Designing an antibody against a bacterial Hpt domain

The target is a bacterial Hpt domain-containing protein.

Target sequence: MSDLSQKSLNLVDMSVLQSLKAYARSPAFMPQLVGIFEEHGRSSLIELRMALSDQDIESVRRVAHRFKGSCLNMGAQALASELKQLETVAPDTKWPADKVETTYHELSQLFDTTCSYLKSLN

Starting antibody Fv, numbered sequentially along each chain: VH: EVKLEESGGGLVQPGGSLKLSCAASGFTSSYGRASWVRQTPDKRLELVAATSGSGRKIYYPDSVKGRFTISRDRAKNTLYLQMSSLKSEDTAMYYCTRLLVTGGILIFYWGQGTLVTVSA VL: DIVMTQSQKFMSTSVGDRVTVTCKASQNVDNFLAWYQQKPGQSPKGLIYSATIRYSGVPDRFIGSGSGTDFTLTISNVQSGDLAEYFCQQFLSARQTFGAGTKLELK

Folding the sequences together gives this model.
């Protein structure tokens, strides 16, 4: 089993995706749902970047919570796990500029990988 | 339609006070960064007050710190700028700005501006 | 504060030409950069957000490029209505900062 195959199994909860596919009434359903997820995720990443830069912990927690919910609904469990860590940071957490950049970059890469994988299943 | 409408500008003597208002309509959320930006007669754009998305982080440049106060009424979707101890250097067009992030796009909205003139 | 530098205060051009306006950030702002157009007596109007993405209704001849610290706004096939002042803005931080502007003038 390749490393990509192992990462794909950890990236997404296939039982959630299979449940979503079971309710599909057309071949367009899953691509449309992935599209909605992608748009919401792009907006969430923009909001997170700004909230991190502003040290706005209330906004970080709020956006992470909302984005995590969207991830769980799509079975994006690896991304949801990372967002849970942001949602539950200590009240006095601070993000120096380099930490803001690495946090945003890592989330964006995981999101892009997740979206690419979800699109490949159609 | 998304719209920002400033009011409260006018002519005031040095040392005086004004309160600017910015009514927002067509926005679906009261969250997001908001700010006041002024343009002085030399056409320079300068941030004079800003809030983070939650409103808990507030920023003022040294030129206005201690004299200007930004506040937000989320129920009315209205942003305020309380200005006190006004100086001639504060003469400018004052713009309200709001950031909207939706559908994967990011849009800065600017109002039409309200003129503040500080003159003896 | 993040300093935004537009090195040219004025640029002379002719209708139909191609012009490039530059903007440099004193530190990395990723793609959190916007471009504005301002005509006399008007408020600034958004042209480009996220460094490269045109607002709705902005003609294709306005092209934003760059990321990090070095940004350009290219206007191809300049029209008389493009003779205006152009500002860059970083919005990575709520403590936003603006370039001093570049005025595009007719030769």
């Amino acid at each position: 089993m390749s490393d990509l195959s192992q990462k794909s199994l950890n990236l997404v909860d296939m039982s959630v995706l299979q449940s979503l596919k079971a309710y599909a009434r057309s071949p367009a359903f899953m691509p449309q749902l992935v599209g909605i997820f992608e748009e919401h995720g792009r907006s969430s990443l923009i909001e997170l970047r700004m909230a991190l830069s502003d040290q706005d912990i209330e906004s970080v927690r709020r956006v992470a919570h909302r984005f995590k919910g969207s991830c769980l609904n799509m079975g994006a469990q690896a991304l949801a796990s990372e967002l849970k860590q942001l949602e539950t940071v200590a009240p006095d957490t601070k993000w120096p500029a380099d930490k803001v950049e690495t946090t945003y970059h890592e989330l964006s890469q995981l999101f892009d990988t997740t979206c690419s994988y979800l699109k490949s299943l159609n | 339609e998304v719209k920002l409408e400033e009011s409260g500008g006018g002519l005031v003597q040095p040392g005086g006070s004004l309160k600017l208002s910015c009514a927002a309509s067509g926005f679906t959320s009261s969250y997001g960064r908001a700010s006041w930006v002024r343009q002085t007669p030399d056409k320079r754009l300068e941030l004079v007050a800003a809030t983070s998305g939650s409103g808990r982080k507030i920023y003022y440049p040294d030129s206005v710190k201690g004299r200007f106060t930004i506040s937000r009424d989320r129920a009315k979707n209205t942003l305020y700028l309380q200005m006190s101890s006004l100086k001639s250097e504060d003469t400018a067009m004052y713009y309200c700005t709001r950031l909207l992030v939706t559908g994967g796009i990011l849009i800065f909205y600017w109002g039409q501006g309200t003129l503040v003139t500080v003159s003896a | 504060d993040i300093v935004m530098t537009q090195s040219q205060k004025f640029m002379s051009t002719s209708v139909g030409d191609r012009v490039t306006v530059t903007c440099k950030a004193s530190q990395n702002v990723d793609n959190f950069l916007a471009w504005y157009q301002q005509k006399p007596g008007q408020s600034p109007k958004g042209l480009i957000y996220s460094a490269t993405i045109r607002y709705s209704g902005v003609p294709d001849r306005f092209i934003g490029s760059g990321s990090g610290t070095d940004f350009t706004l290219t206007i191809s096939n300049v029209q008389s209505g493009d003779l205006a002042e152009y500002f860059c803005q970083q919005f990575l931080s709520a403590r936003q900062t603006f370039g001093a502007g570049t005025k595009l003038e007719l030769k």

All structures and changes in binding described here are computational predictions, not measurements.

Round one changes heavy-chain tyrosine 31 to phenylalanine and arginine 56 to isoleucine, and the modelled interface holds steady. Phenylalanine rests against target Arg62 as tyrosine did. Isoleucine, in CDR-H2, touches target Asp56 and Glu58 but cannot keep arginine's salt bridge to Glu58, which suggests that this charge pair is dispensable. The starting design remains the parent sequence.

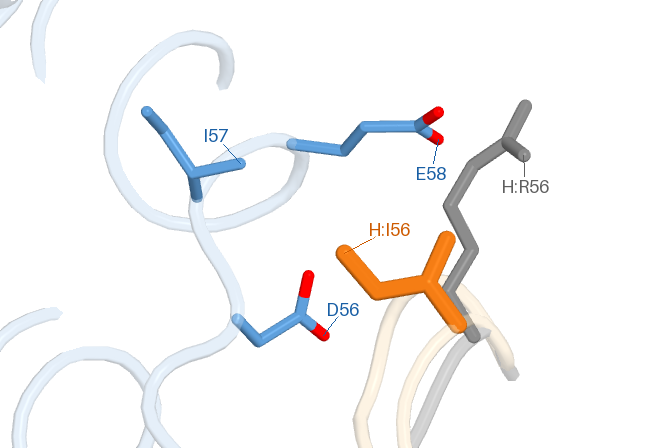
Heavy-chain arginine 56 to isoleucine beside target Asp56, Ile57 and Glu58, with the old side chain gray, the new one orange and target residues blue. In every panel, a dashed line is a polar contact in that particular model; the discussion ignores those that don't recur across predictions.

Round two changes heavy-chain serine 52 to proline and light-chain phenylalanine 32 to tyrosine. The modelled interface deteriorates sharply, and both are discarded. The serine hydrogen-bonded to target Asp56, while the phenylalanine lay against target Arg49 and Met50. Proline lacks a hydroxyl and may distort CDR-H2, but the variant has no reliable predicted placement, so the cause is uncertain.

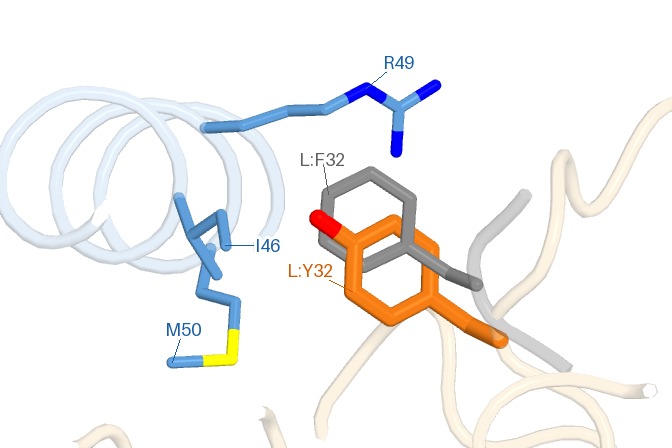
Light-chain phenylalanine 32 to tyrosine, with target Ile46, Arg49 and Met50.

With heavy-chain tyrosine 31 to tryptophan and glycine 103 to proline, round three leaves the modelled interface essentially unchanged. Tryptophan loses the contact with target Arg62. In CDR-H3, proline's ring meets target Glu39 and His40, while the backbone hydrogen bonds from heavy-chain positions 103 and 104 to target Ser43 disappear. Gains and losses may cancel, and neither replacement is kept.

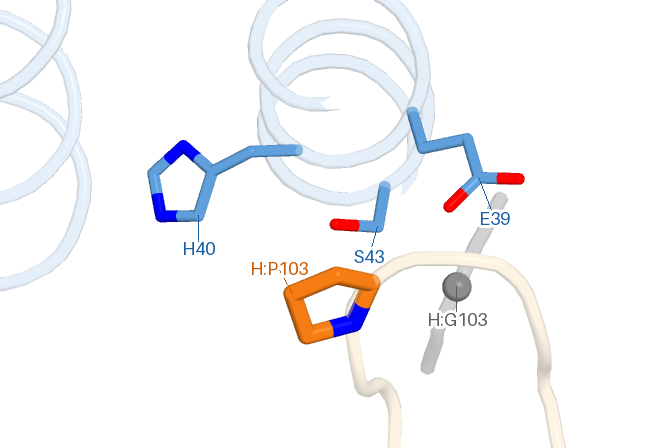
Heavy-chain glycine 103 to proline, with target Glu39, His40 and Ser43.

Round four pairs heavy-chain glycine 103 to serine with light-chain asparagine 28 to leucine, again with little effect on the modelled interface. Serine preserves the backbone hydrogen bond to target Ser43. Leucine gives up asparagine's hydrogen bond to target Glu101, apparently at little cost. The parent sequence stands.

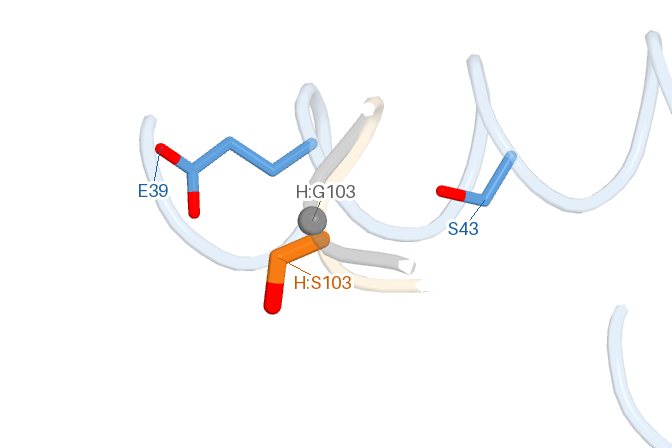
Heavy-chain glycine 103 to serine, near target Glu39 and Ser43.

In round five, heavy-chain lysine 57 to tyrosine and tyrosine 59 to alanine make the modelled interface deteriorate severely. Position 57 trades contacts with target Gln55 and Asp56 for one with Asp54, and alanine cannot reproduce tyrosine's hydrogen bond to the target Asp54 backbone. Heavy-chain Ser52 and Gly53 also lose contacts with target Asp56, suggesting a wider disturbance of CDR-H2. Both replacements are dropped.

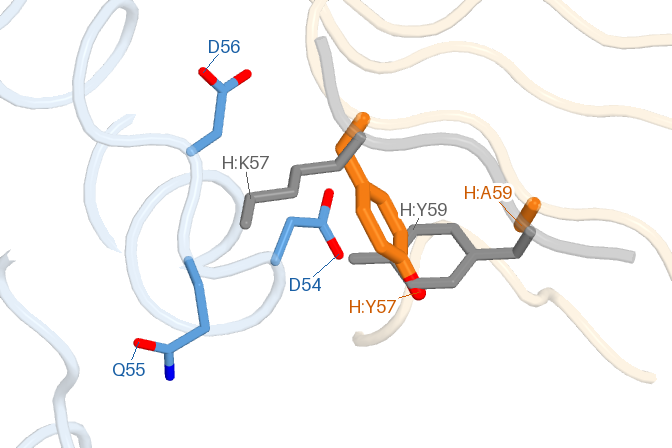
Heavy-chain lysine 57 to tyrosine and tyrosine 59 to alanine, with target Asp54, Gln55 and Asp56.

Round six tries heavy-chain tyrosine 59 to arginine and valine 101 to proline, and the modelled interface deteriorates. Arginine only grazes target Asp54, despite their opposite charges. Valine fitted against Ser43, Ile46 and Glu47 on a target helix, whereas proline reaches only Glu47. Either loss could outweigh the contacts gained elsewhere, and the pair is set aside.

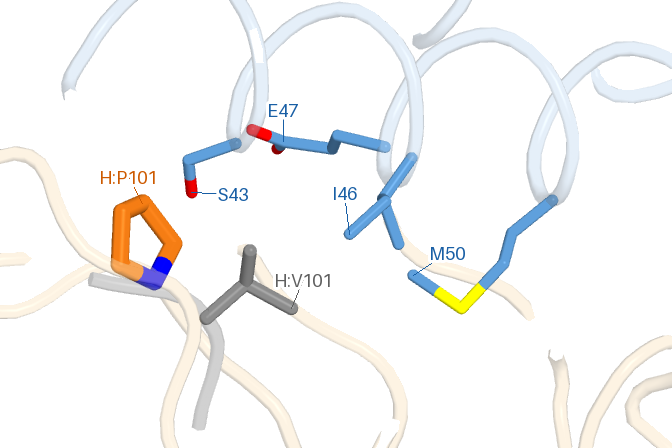
Heavy-chain valine 101 to proline, with target Ser43, Ile46, Glu47 and Met50.

Heavy-chain arginine 33 to phenylalanine and light-chain leucine 92 to isoleucine follow in round seven, where the modelled interface deteriorates. Phenylalanine keeps arginine's contact with target Met50 but forfeits its salt bridge to Asp54. Isoleucine still touches target Arg49 and adds a backbone hydrogen bond to Ser53. The missing salt bridge is a plausible cause, though it is not tested alone. Neither replacement survives.

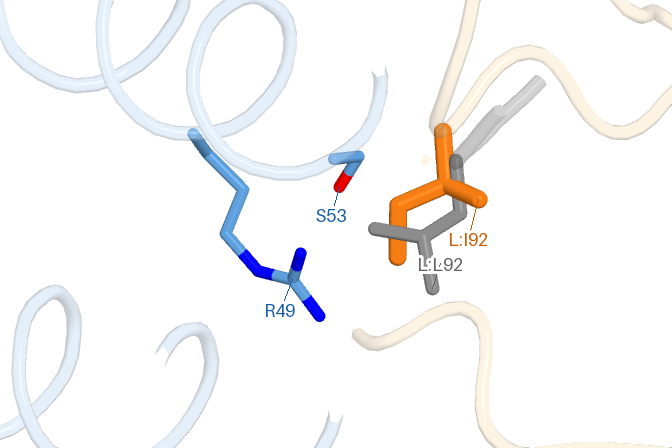
Light-chain leucine 92 to isoleucine, beside target Arg49 and Ser53.

Round eight combines heavy-chain tyrosine 31 to tryptophan with serine 52 to lysine. The modelled interface deteriorates, so the parent sequence stays. Tryptophan again makes no lasting contact. Lysine touches target Asp54 but loses serine's hydrogen bond to Asp56, and heavy-chain Gly53 and Ser54 each lose a bond to that aspartate too. Since tryptophan was tolerated in round three, the long lysine is the likelier problem, despite its complementary charge.

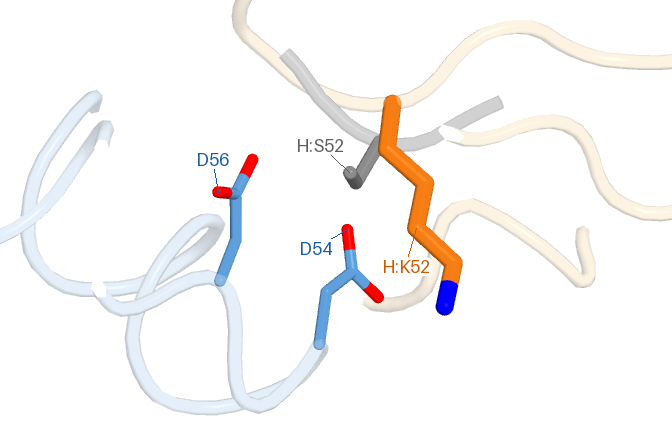
Heavy-chain serine 52 to lysine, with target Asp54 and Asp56.

After heavy-chain glycine 53 to valine and leucine 106 to tyrosine in round nine, the modelled interface deteriorates. Valine touches target Met50 and Ser59, but glycine's backbone hydrogen bond to Asp56 is gone, perhaps because a branched side chain crowds the loop. Tyrosine meets target Ile46 as leucine did. Both are left behind.

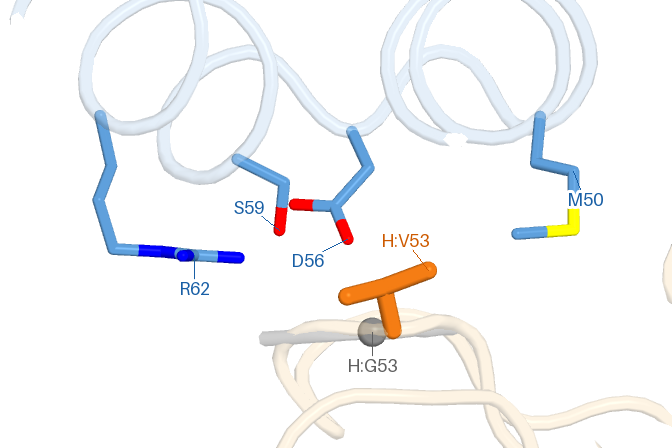
Heavy-chain glycine 53 to valine, among target Met50, Asp56, Ser59 and Arg62.

Round ten brings heavy-chain tyrosine 31 to phenylalanine and serine 52 to glutamate, and the modelled interface deteriorates. Phenylalanine shifts from target Arg62 to Glu47 and Met50. Glutamate puts a negative charge beside target Asp56, where serine offered a hydrogen bond, and heavy-chain Gly53 loses its bond too. Repulsion probably contributes, although the lysine result suggests that size also matters. The parent sequence is retained.

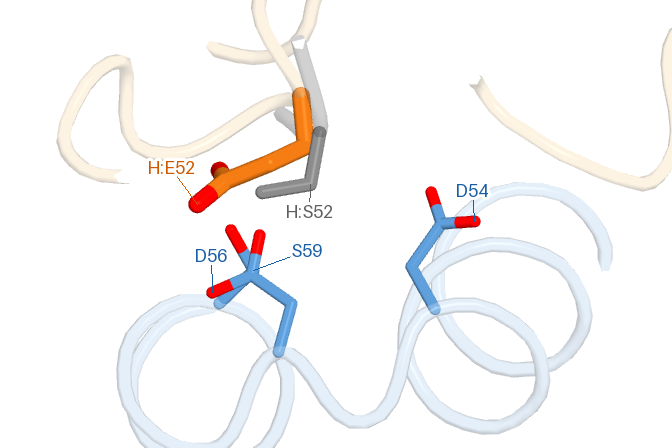
Heavy-chain serine 52 to glutamate, with target Asp54, Asp56 and Ser59.

In round eleven, heavy-chain glycine 103 to proline accompanies light-chain phenylalanine 91 to tyrosine. The modelled interface improves, and both enter the parent sequence. Proline again exchanges backbone bonding to target Ser43 for contact with Glu39 and His40, and may stiffen CDR-H3. Tyrosine brushes target Met50, where phenylalanine had no consistent contact. Proline brought no net gain with a different partner in round three, so the credit belongs to the pair.

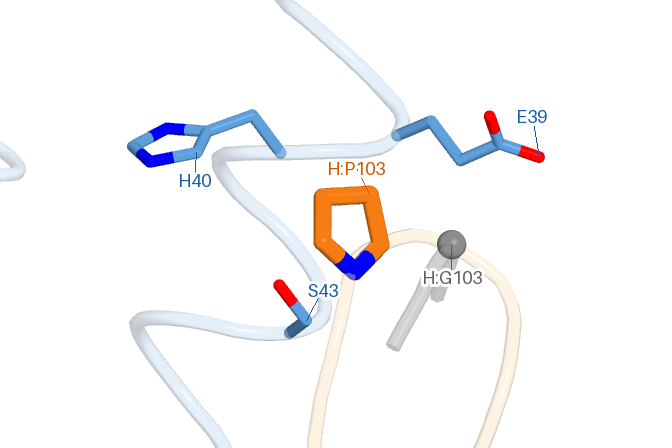
Heavy-chain glycine 103 to proline, alongside target Glu39, His40 and Ser43.

Round twelve changes heavy-chain valine 101 to asparagine and threonine 102 to tyrosine, and the modelled interface deteriorates markedly. Asparagine hydrogen-bonds to target Ser43 and Glu47, against which valine packed. Tyrosine, like threonine, scarcely reaches target Ser43. The new bonds may not repay the cost of stripping water from polar groups, or tyrosine may disturb the loop. Neither is adopted.

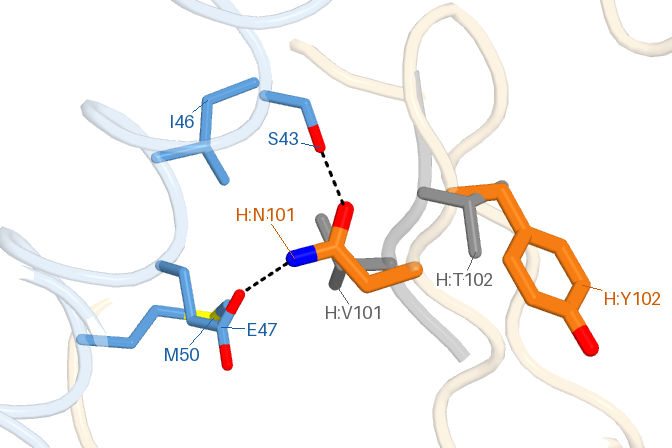
Heavy-chain valine 101 to asparagine and threonine 102 to tyrosine, with target Ser43, Ile46, Glu47 and Met50.

With heavy-chain glycine 53 to alanine and isoleucine 105 to threonine, round thirteen improves the modelled interface, and both join the parent sequence. Unlike valine, alanine preserves the backbone hydrogen bond to target Asp56. Neither residue at position 105 contacts the target consistently. The contacts do not explain the gain, though alanine may steady its loop.

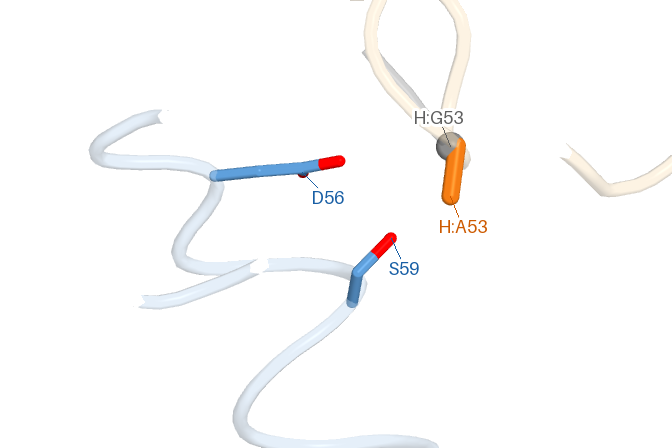
Heavy-chain glycine 53 to alanine, near target Asp56 and Ser59.

Round fourteen tests heavy-chain serine 30 to asparagine and light-chain serine 93 to threonine, and the modelled interface stays level. Position 30 has no steady target contact before or after. Threonine skims target Ser53 and Asp54, where serine skimmed only Asp54. These peripheral replacements are not carried forward.

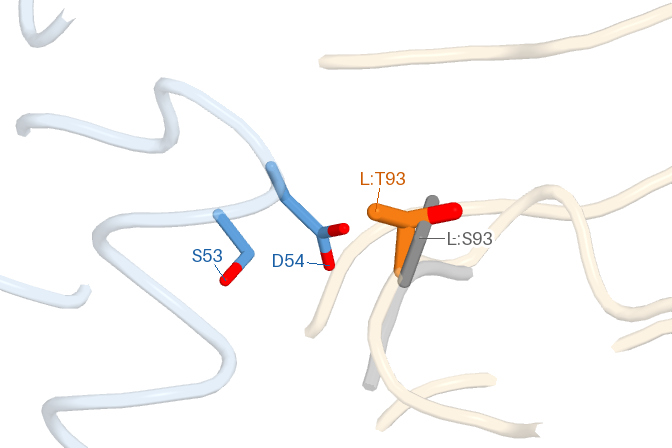
Light-chain serine 93 to threonine, beside target Ser53 and Asp54.

The best design comes from round thirteen and carries heavy-chain Ala53, Pro103 and Thr105 with light-chain Tyr91. Its interface is confidently modelled and improves on the start.

Final sequence: VH: EVKLEESGGGLVQPGGSLKLSCAASGFTSSYGRASWVRQTPDKRLELVAATSASGRKIYYPDSVKGRFTISRDRAKNTLYLQMSSLKSEDTAMYYCTRLLVTPGTLIFYWGQGTLVTVSA VL: DIVMTQSQKFMSTSVGDRVTVTCKASQNVDNFLAWYQQKPGQSPKGLIYSATIRYSGVPDRFIGSGSGTDFTLTISNVQSGDLAEYFCQQYLSARQTFGAGTKLELK

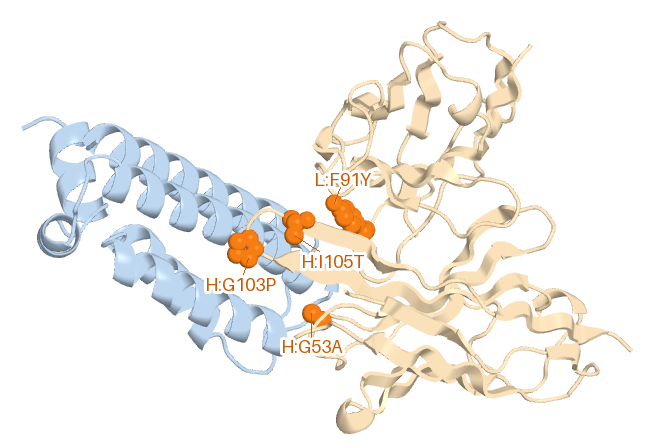
The final complex, with the target pale blue, the antibody pale orange and side chains that differ from the start as orange spheres.

The predictions favor a binder that surrounds target Asp56 with hydrogen bonds from small residues: heavy-chain Ser52, Ala53 and Ser54. They also favor keeping heavy-chain Arg33 paired with target Asp54, and compact, nonpolar heavy-chain Val101 against target Ser43 and Glu47. Heavy-chain Leu99 and light-chain Phe32 give target Met50 hydrophobic partners, and light-chain Asp30 answers the charge of target Arg49. Heavy-chain Pro103 suits target Glu39 and His40, at least alongside light-chain Tyr91. Heavy-chain positions 31 and 56 and light-chain position 28 appear more forgiving.

Because the replacements come in pairs, what to avoid is inferred. On the heavy chain, the predictions disfavor proline or long charged residues at 52, valine at 53, loss of the positive charge at 33, proline or asparagine at 101, and replacing Lys57 and Tyr59 together.